# Varying an antibody Fv against a Lactococcus DUF3892 domain-containing protein

Target (residues unprefixed): MEYQITHIRVSDNYVSSTDKITDVKLSSDLEYSVADIIRFINNDSRFFYTCAYSQADKVYLEAVCSANGILCLHTEANPISNDNLLSLPRF

Starting Fv (heavy chain H:, light chain L:, each numbered sequentially): VH: QVQLKQSGPGLVQPSQSLSITCTVSGFSLTSSNIHWVRQSPGKGLEWLGVIYSNGNTLYNTPFTSRLSINKDNSKSQVFFKMNSLQSNDTAIYYCARMRLGRADAGAYWGQGTLVTVSA VL: DILLTQSPVILSVSPGERVSFSCRASQSVRDRVHWYQQRTNGSPRLLIKYASTLADGIPSRFSGSGSGTDFTLSINSVESEDIADYYCQQVFEPLLTFGAGTKLELK

Predicted starting complex, target first:
Amino acid sequence: MEYQITHIRVSDNYVSSTDKITDVKLSSDLEYSVADIIRFINNDSRFFYTCAYSQADKVYLEAVCSANGILCLHTEANPISNDNLLSLPRF
Amino acid sequence: QVQLKQSGPGLVQPSQSLSITCTVSGFSLTSSNIHWVRQSPGKGLEWLGVIYSNGNTLYNTPFTSRLSINKDNSKSQVFFKMNSLQSNDTAIYYCARMRLGRADAGAYWGQGTLVTVSA
Amino acid sequence: DILLTQSPVILSVSPGERVSFSCRASQSVRDRVHWYQQRTNGSPRLLIKYASTLADGIPSRFSGSGSGTDFTLSINSVESEDIADYYCQQVFEPLLTFGAGTKLELK
Repeated sequence: MEYQITHIRVSDNYVSSTDKITDVKLSSDLEYSVADIIRFINNDSRFFYTCAYSQADKVYLEAVCSANGILCLHTEANPISNDNLLSLPRF
Repeated sequence: QVQLKQSGPGLVQPSQSLSITCTVSGFSLTSSNIHWVRQSPGKGLEWLGVIYSNGNTLYNTPFTSRLSINKDNSKSQVFFKMNSLQSNDTAIYYCARMRLGRADAGAYWGQGTLVTVSA
Repeated sequence: DILLTQSPVILSVSPGERVSFSCRASQSVRDRVHWYQQRTNGSPRLLIKYASTLADGIPSRFSGSGSGTDFTLSINSVESEDIADYYCQQVFEPLLTFGAGTKLELK
């Protein structure tokens, strides 16, 4: 199943990386921690977002283990797309 | 005032398709999610699926092969279609605007459509 | 799928009694349970959101509690208008589910 992320919550208002994302909100209005989303991805769910100016292009997420072993959300295939994830509305 | 009004057939023959139209007022389909739920004597309430404000859908697993939900935002109408009805599909079918966020959780329901599958 | 098991199937009470409805989830849903009331010939009515918060317009005799897998809806003094079916709903997964319901009836 595929779910759309529409909003993010961050641990710090000055955010430059996706590892500061703590929670997401889906188009369903449901809110989840990053740990919940990673668990859903590991159970064959997929998550995507779209940019504010183009609703046609889905950008999919993956669960990535950082060099220090922290699980975080990452845009598939290209780190530059992570800047667009950080541009989602806050909640 | 938020309202959801349902129309559609009450009696359906086995193997035929069910079509229900949910017409909404007092809010926009471009900012709301419309859920579908049915109620039968043996199963109580059963969640069938949702059409989101952006037009994407999610269907409950048993219904993915035979359920289709579409909408026309300009007409404020949501269209529910279910194929291959059998006698155990006899139920009251509801559309509902559900908000599930903590701050604004709430629900408005249509009046229901009784669907009887003869057999 | 997350299964919700409601018990008992039927509660029979006299007016003024306290009553409790049980909902048990097959896995932790944290506090993500809503409760609905449905009177005969009526549409479902939201009573409790997120385990314990009263929905708008719901009388204070209704209350909810629980987290994880075990949830309770209570009416501290049953009135005749409370005769209805009561359903729990999980809102932990985007694929929503309801329990099978508990019928409240008068003795």

All structures and binding outcomes here were computed, not measured in the lab.

## Variant 1

H:Y52I + H:L100V + L:R30I was predicted to lower affinity sharply. In the baseline, H:Tyr52 (CDR-H2) lay against Ser27 and Ser28, H:Leu100 (CDR-H3) met Leu30, and L:Arg30 (CDR-L1) formed a salt bridge with Asp36. The replacements removed a ring, shortened a hydrophobic side chain and deleted a charge. No reliable pose emerged to separate those effects.

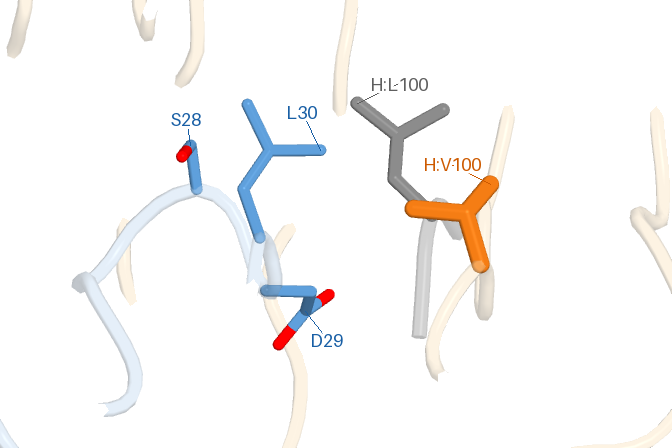
H:L100V near Ser28, Asp29 and Leu30, with the old side chain gray, the new one orange and target residues blue. In every panel, a dashed line is a polar contact in that particular model; the description keeps to bonds found in a majority of the models.

## Variant 2

With H:R99G + L:P94L, predicted recognition deteriorated. H:Arg99 in CDR-H3 had only grazed Asp29, whereas L:Pro94 in CDR-L3 had nestled against Tyr3, Leu30 and Tyr32. Glycine may have loosened one loop, or leucine crowded the other, but the modelled pose was too uncertain to tell.

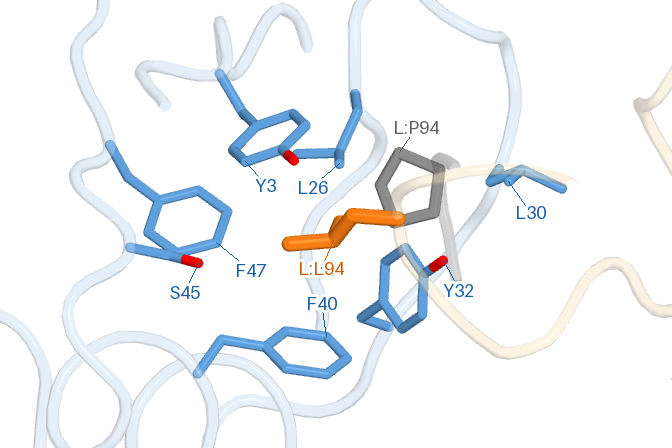
L:P94L with Tyr3, Leu26, Leu30, Tyr32 and Phe40.

## Variant 3

H:L58V was expected to bind about as well as the baseline, which was retained. Leucine at this CDR-H2 position had reached Met1 and Tyr3. The shorter valine kept only Tyr3, while L:Pro94 picked up Phe40. The contact between this position and Met1 seemed dispensable.

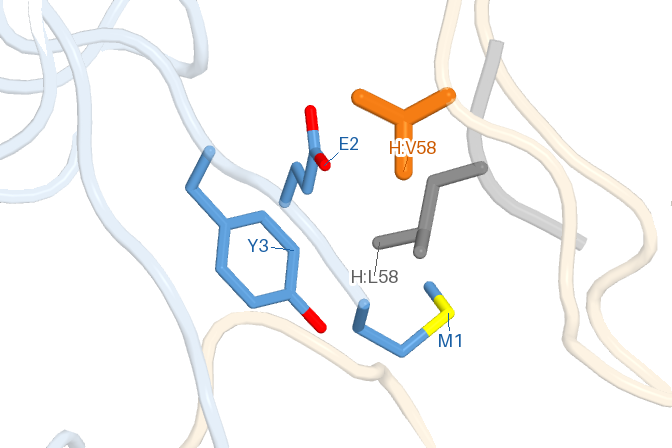
H:L58V beside Met1, Glu2 and Tyr3.

## Variant 4

Following H:N33L, modelled binding was far worse. The amide of H:Asn33 in CDR-H1 had hydrogen-bonded to the Ser27 backbone. Leucine is similar in size but cannot make that bond, which probably explains why no convincing complex formed.

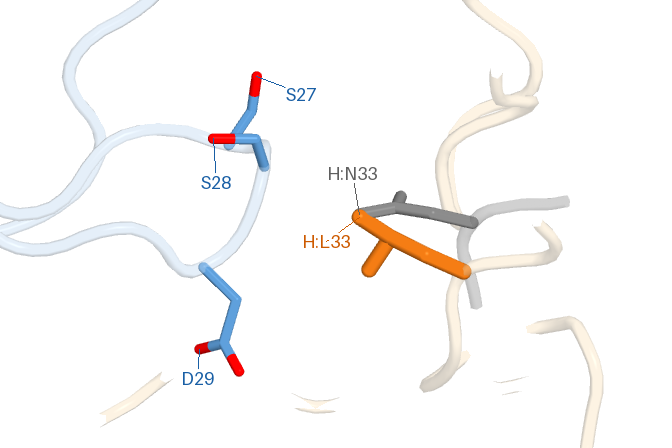
H:N33L beside Ser27, Ser28 and Asp29.

## Variant 5

When L:R30F + L:Y50I went in, predicted affinity fell steeply and the pose became unreliable. Phenylalanine offered the Asp36 carboxylate neither a charge nor a hydrogen-bond donor. L:Tyr50 in CDR-L2 had merely brushed Leu30, although its replacement could also have contributed.

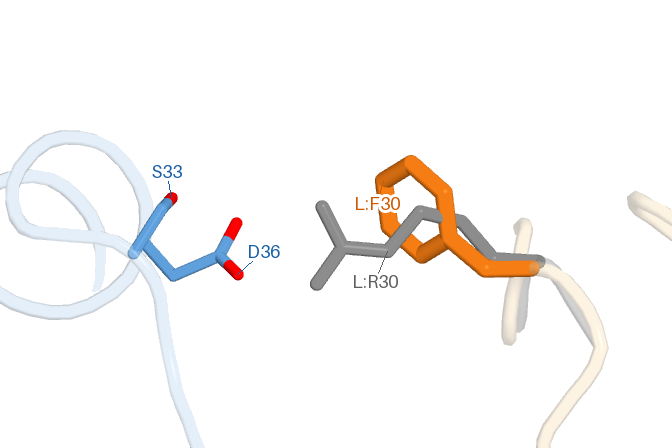
L:R30F near Ser33 and Asp36, with the variant laid onto the earlier design's pose.

## Variant 6

H:G101E + L:Y50L + L:P94A came out as strongly affinity-lowering in the prediction, with no trustworthy pose. H:Gly101 in CDR-H3 had sat at the edge of Asp29, so glutamate may have met repulsion. The other changes gave up L:Tyr50's ring near Leu30 and trimmed L:Pro94's hydrophobic surface.

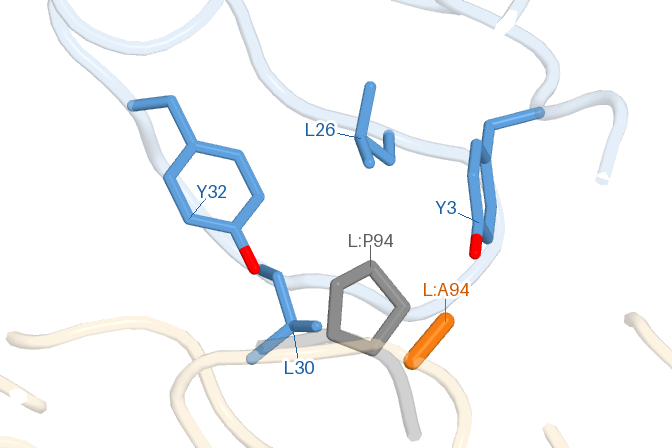
L:P94A with Tyr3, Leu26, Leu30 and Tyr32.

## Variant 7

H:L58G + L:P94G weakened predicted recognition and left the placement uncertain. Both positions had touched Tyr3, with the leucine also covering Met1 and the proline Leu30 and Tyr32. Glycines probably left this hydrophobic surface poorly covered and made the loops more flexible.

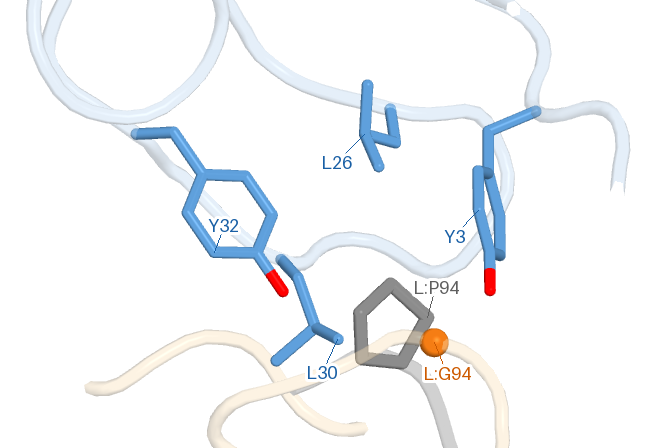
L:P94G with Tyr3, Leu26, Leu30 and Tyr32.

## Variant 8

L:P94V was predicted to bind about as avidly as the baseline and was not carried forward. Valine kept the contacts with Tyr3 and Leu30 but let go of Tyr32. A compact hydrophobic side chain apparently sufficed, even without proline's ring.

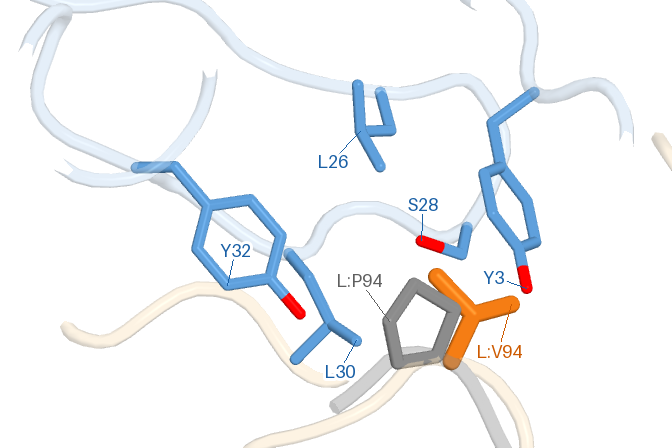
L:P94V among Tyr3, Leu26, Ser28, Leu30 and Tyr32.

## Variant 9

After H:L100K + L:E93H, computed binding was much poorer, with no dependable pose. Lysine put a charge where leucine had met the nonpolar Leu30. In CDR-L3, histidine replaced a glutamate that had rested against Phe40. Either change could have disturbed the packing.

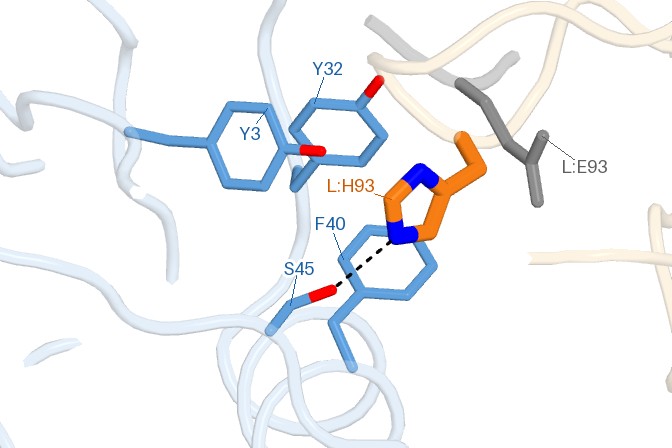
L:E93H near Tyr3, Tyr32, Phe40 and Ser45.

## Variant 10

With H:L100S + L:R30Y in the binder, predicted affinity fell. Serine offered Leu30 little hydrophobic surface. Tyrosine could not reproduce the salt bridge to Asp36, and its rigid ring may have positioned the hydroxyl poorly for a hydrogen bond. The pose was too doubtful to check either idea.

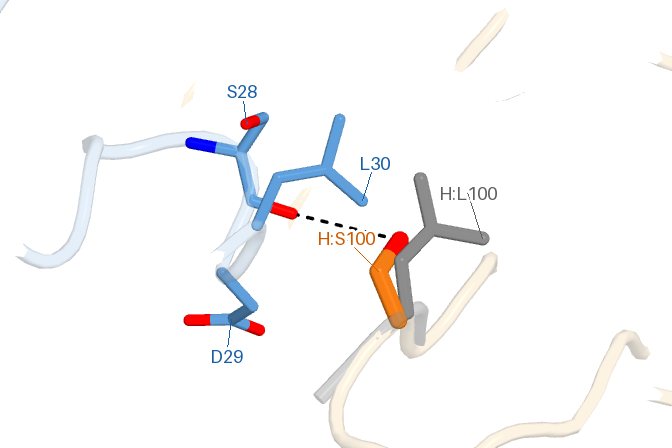
H:L100S beside Ser28, Asp29 and Leu30.

## Variant 11

H:A103S + L:R30Q was predicted to enhance affinity and became the baseline. Glutamine exchanged the Asp36 salt bridge for a hydrogen bond, suggesting that a flexible polar partner could serve here without a positive charge. Position H:103 in CDR-H3 made no persistent target contact before or after. Neither change was tested alone, so the gain belonged to the pair.

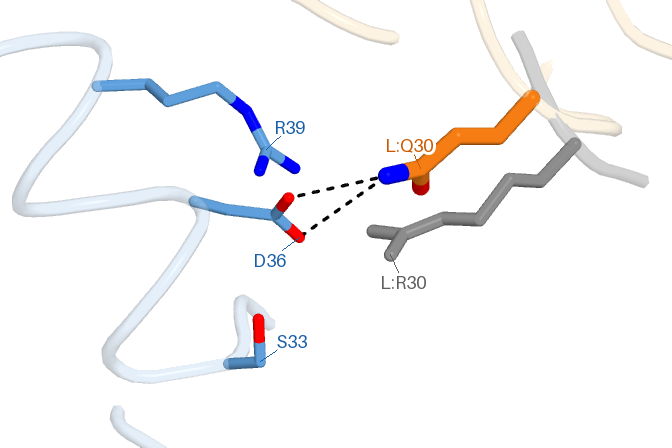
L:R30Q with Ser33, Asp36 and Arg39.

## Variant 12

With H:S32N, predicted recognition improved, and the change was kept. Neither serine nor asparagine at this CDR-H1 position consistently touched the target, and H:Leu58 lost its contact with Tyr3. The contacts did not explain the gain, though an effect on the loop carrying H:Asn33 was conceivable.

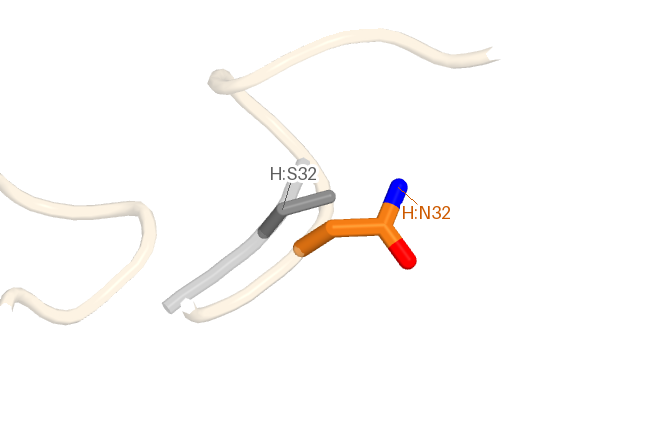
H:S32N, with no target residue close enough to be drawn.

## Variant 13

H:Y52W + H:L100M + L:F92S was expected to bind far less avidly than the baseline. Tryptophan still covered Ser27 and Ser28, and methionine kept Leu30 while adding Asp29. Serine in CDR-L3 preserved the backbone hydrogen bond to Tyr32 but lost phenylalanine's packing against Phe40. L:Gln30 also released Asp36. The light-chain losses were a plausible cause, although no change was isolated.

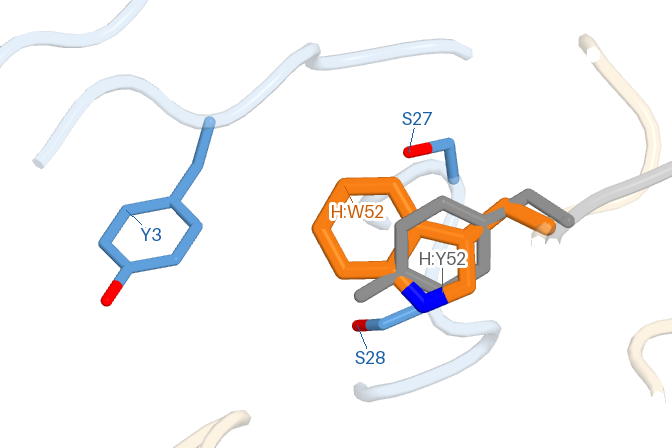
H:Y52W near Tyr3, Ser27 and Ser28.

## Variant 14

Following H:N33G + H:N54G + H:L58A, modelled binding was far worse. The glycines erased hydrogen bonds from H:Asn33 to the Ser27 backbone and from H:Asn54 (CDR-H2) to Gln4, while alanine left Met1 and only skimmed Glu2.

The whole interface seemed to shift. L:Gln30 lost Asp36, as did L:Arg32, which had formed a salt bridge to it in the baseline, and L:Pro94 left Leu30. H:Trp47 now met Met1 and H:Asn56 met Phe48, but H:Asp104 came close to the like-charged Asp29.

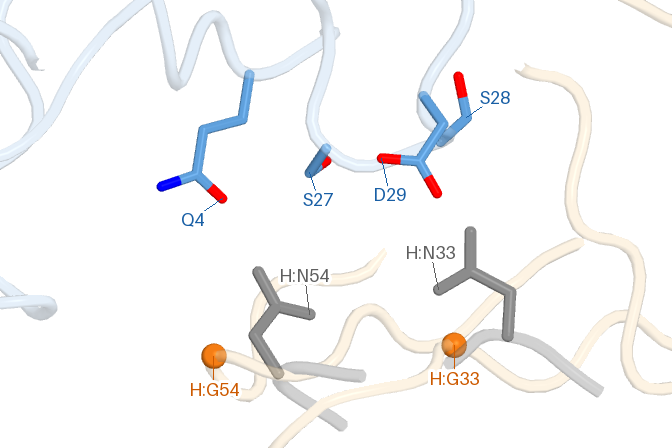
H:N54G and H:N33G with Gln4, Ser27, Ser28 and Asp29.

## Variant 15

When H:N33S went in alone, predicted affinity fell. Serine only grazed Ser27, with no hydrogen bond to its backbone. Taken with the leucine result, this suggested that the position needed both asparagine's polarity and its reach.

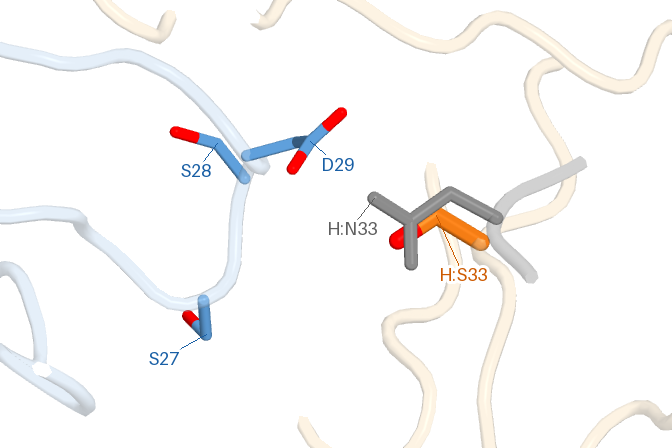
H:N33S beside Ser27, Ser28 and Asp29.

## Variant 16

H:N33H + L:P94V was computed to be strongly affinity-lowering and gave no credible pose. Valine, replacing the proline against Tyr3 and Leu30, had been tolerated on an earlier baseline, so suspicion fell on histidine. Its bulkier ring may not have matched asparagine's geometry at the Ser27 backbone.

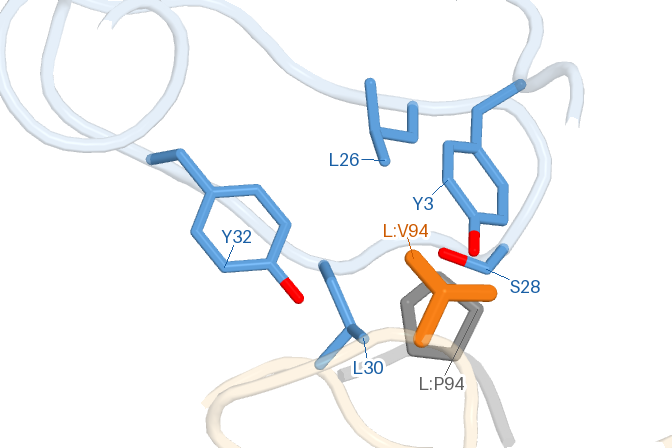
L:P94V with Tyr3, Leu26, Ser28, Leu30 and Tyr32.

## Variant 17

With L:Y50F + L:V91I, predicted recognition deteriorated. Both original residues had lightly touched Leu30. Phenylalanine, lacking the hydroxyl, no longer did, while the larger isoleucine in CDR-L3 made only the same marginal contact. Such small differences did not readily account for the decline.

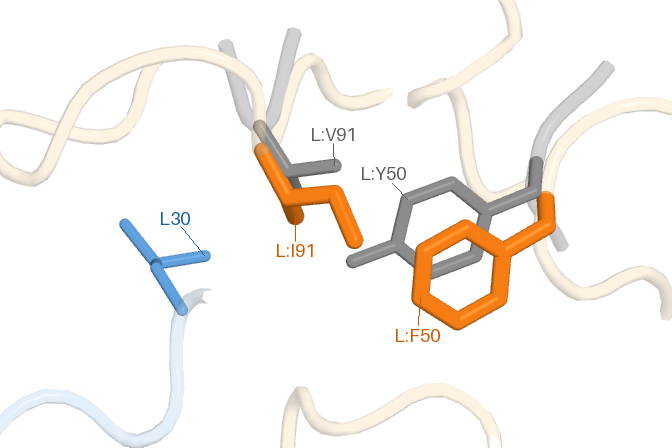
L:V91I and L:Y50F near Leu30.

## Variant 18

H:G101S + H:G106S + L:V29I was predicted to bind more avidly than the baseline and was adopted. H:Gly101 had only brushed Asp29 and Glu31. H:Ser101 now hydrogen-bonded through its backbone to Asp29, including to that residue's own backbone, and H:Leu100 gained a backbone hydrogen bond to Asp29 too.

Positions H:106 (CDR-H3) and L:29 (CDR-L1) had no lasting target contact before or after. Replacing glycines may have steadied CDR-H3 against the target strand, but the individual contributions were not separated.

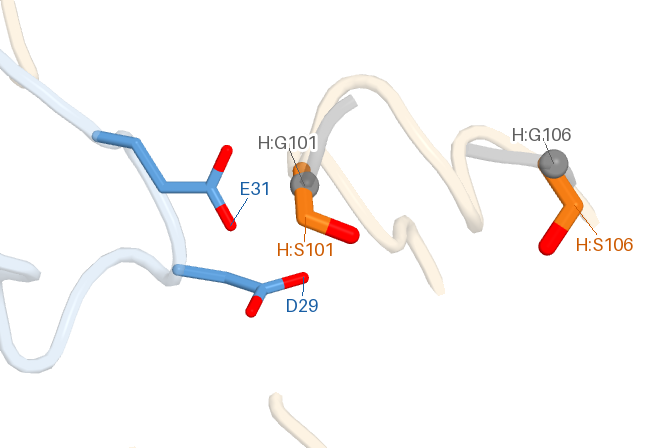
H:G101S and H:G106S with Asp29 and Glu31.

## The final design and what the target wants

Variant 18 was the best overall, carrying H:S32N + H:G101S + H:A103S + H:G106S + L:V29I + L:R30Q. It was predicted to bind far better than the starting Fv, with moderate confidence in the modelled interface.

Final Fv: VH: QVQLKQSGPGLVQPSQSLSITCTVSGFSLTSNNIHWVRQSPGKGLEWLGVIYSNGNTLYNTPFTSRLSINKDNSKSQVFFKMNSLQSNDTAIYYCARMRLSRSDASAYWGQGTLVTVSA VL: DILLTQSPVILSVSPGERVSFSCRASQSIQDRVHWYQQRTNGSPRLLIKYASTLADGIPSRFSGSGSGTDFTLSINSVESEDIADYYCQQVFEPLLTFGAGTKLELK

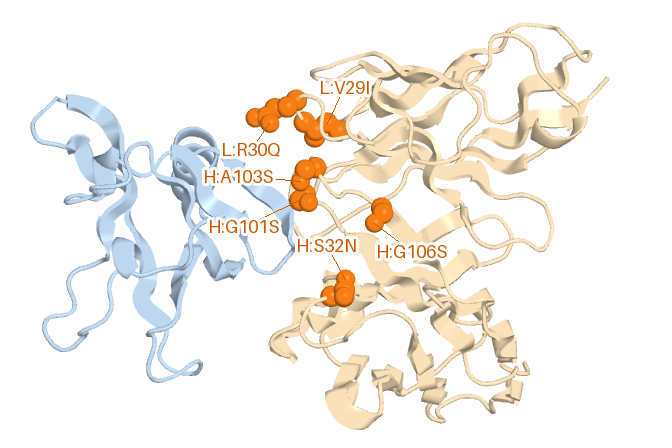
The whole final complex, with the target pale blue, the binder pale orange and side chains that differ from the start as orange spheres.

The predictions favored hydrogen bonding along the target's Ser27–Tyr32 stretch. The clearest side-chain preference was asparagine at H:33, facing the Ser27 backbone. The final model also paired the H:100–101 backbone with Asp29, L:Arg32 with the Glu31 backbone, and the L:Phe92 backbone with Tyr32. Nearby, the amides of H:Asn54 and H:Asn56 bonded to Gln4. Asp36 appeared to suit flexible polar partners, here L:Gln30 and L:Arg32.

Packing came from aromatic H:Tyr52 over Ser27 and Ser28, hydrophobic H:Leu100 on Leu30, L:Phe92 and L:Glu93 on Phe40, and H:Leu58 and L:Leu95 on Met1. A compact hydrophobe at L:94 suited Tyr3 and Leu30, and valine was tolerated both there and at H:58. Away from direct contact, H:Asn32 was favored for reasons that remained unclear.

The predictions argued most directly against replacing H:Asn33. On the weaker evidence of combined changes, they also disfavored hydrophobic or aromatic residues at L:30, an acid at H:101, replacing H:Tyr52, H:Leu100 or L:Tyr50, and stripping H:54, H:58, L:92 or L:94 down to very small residues.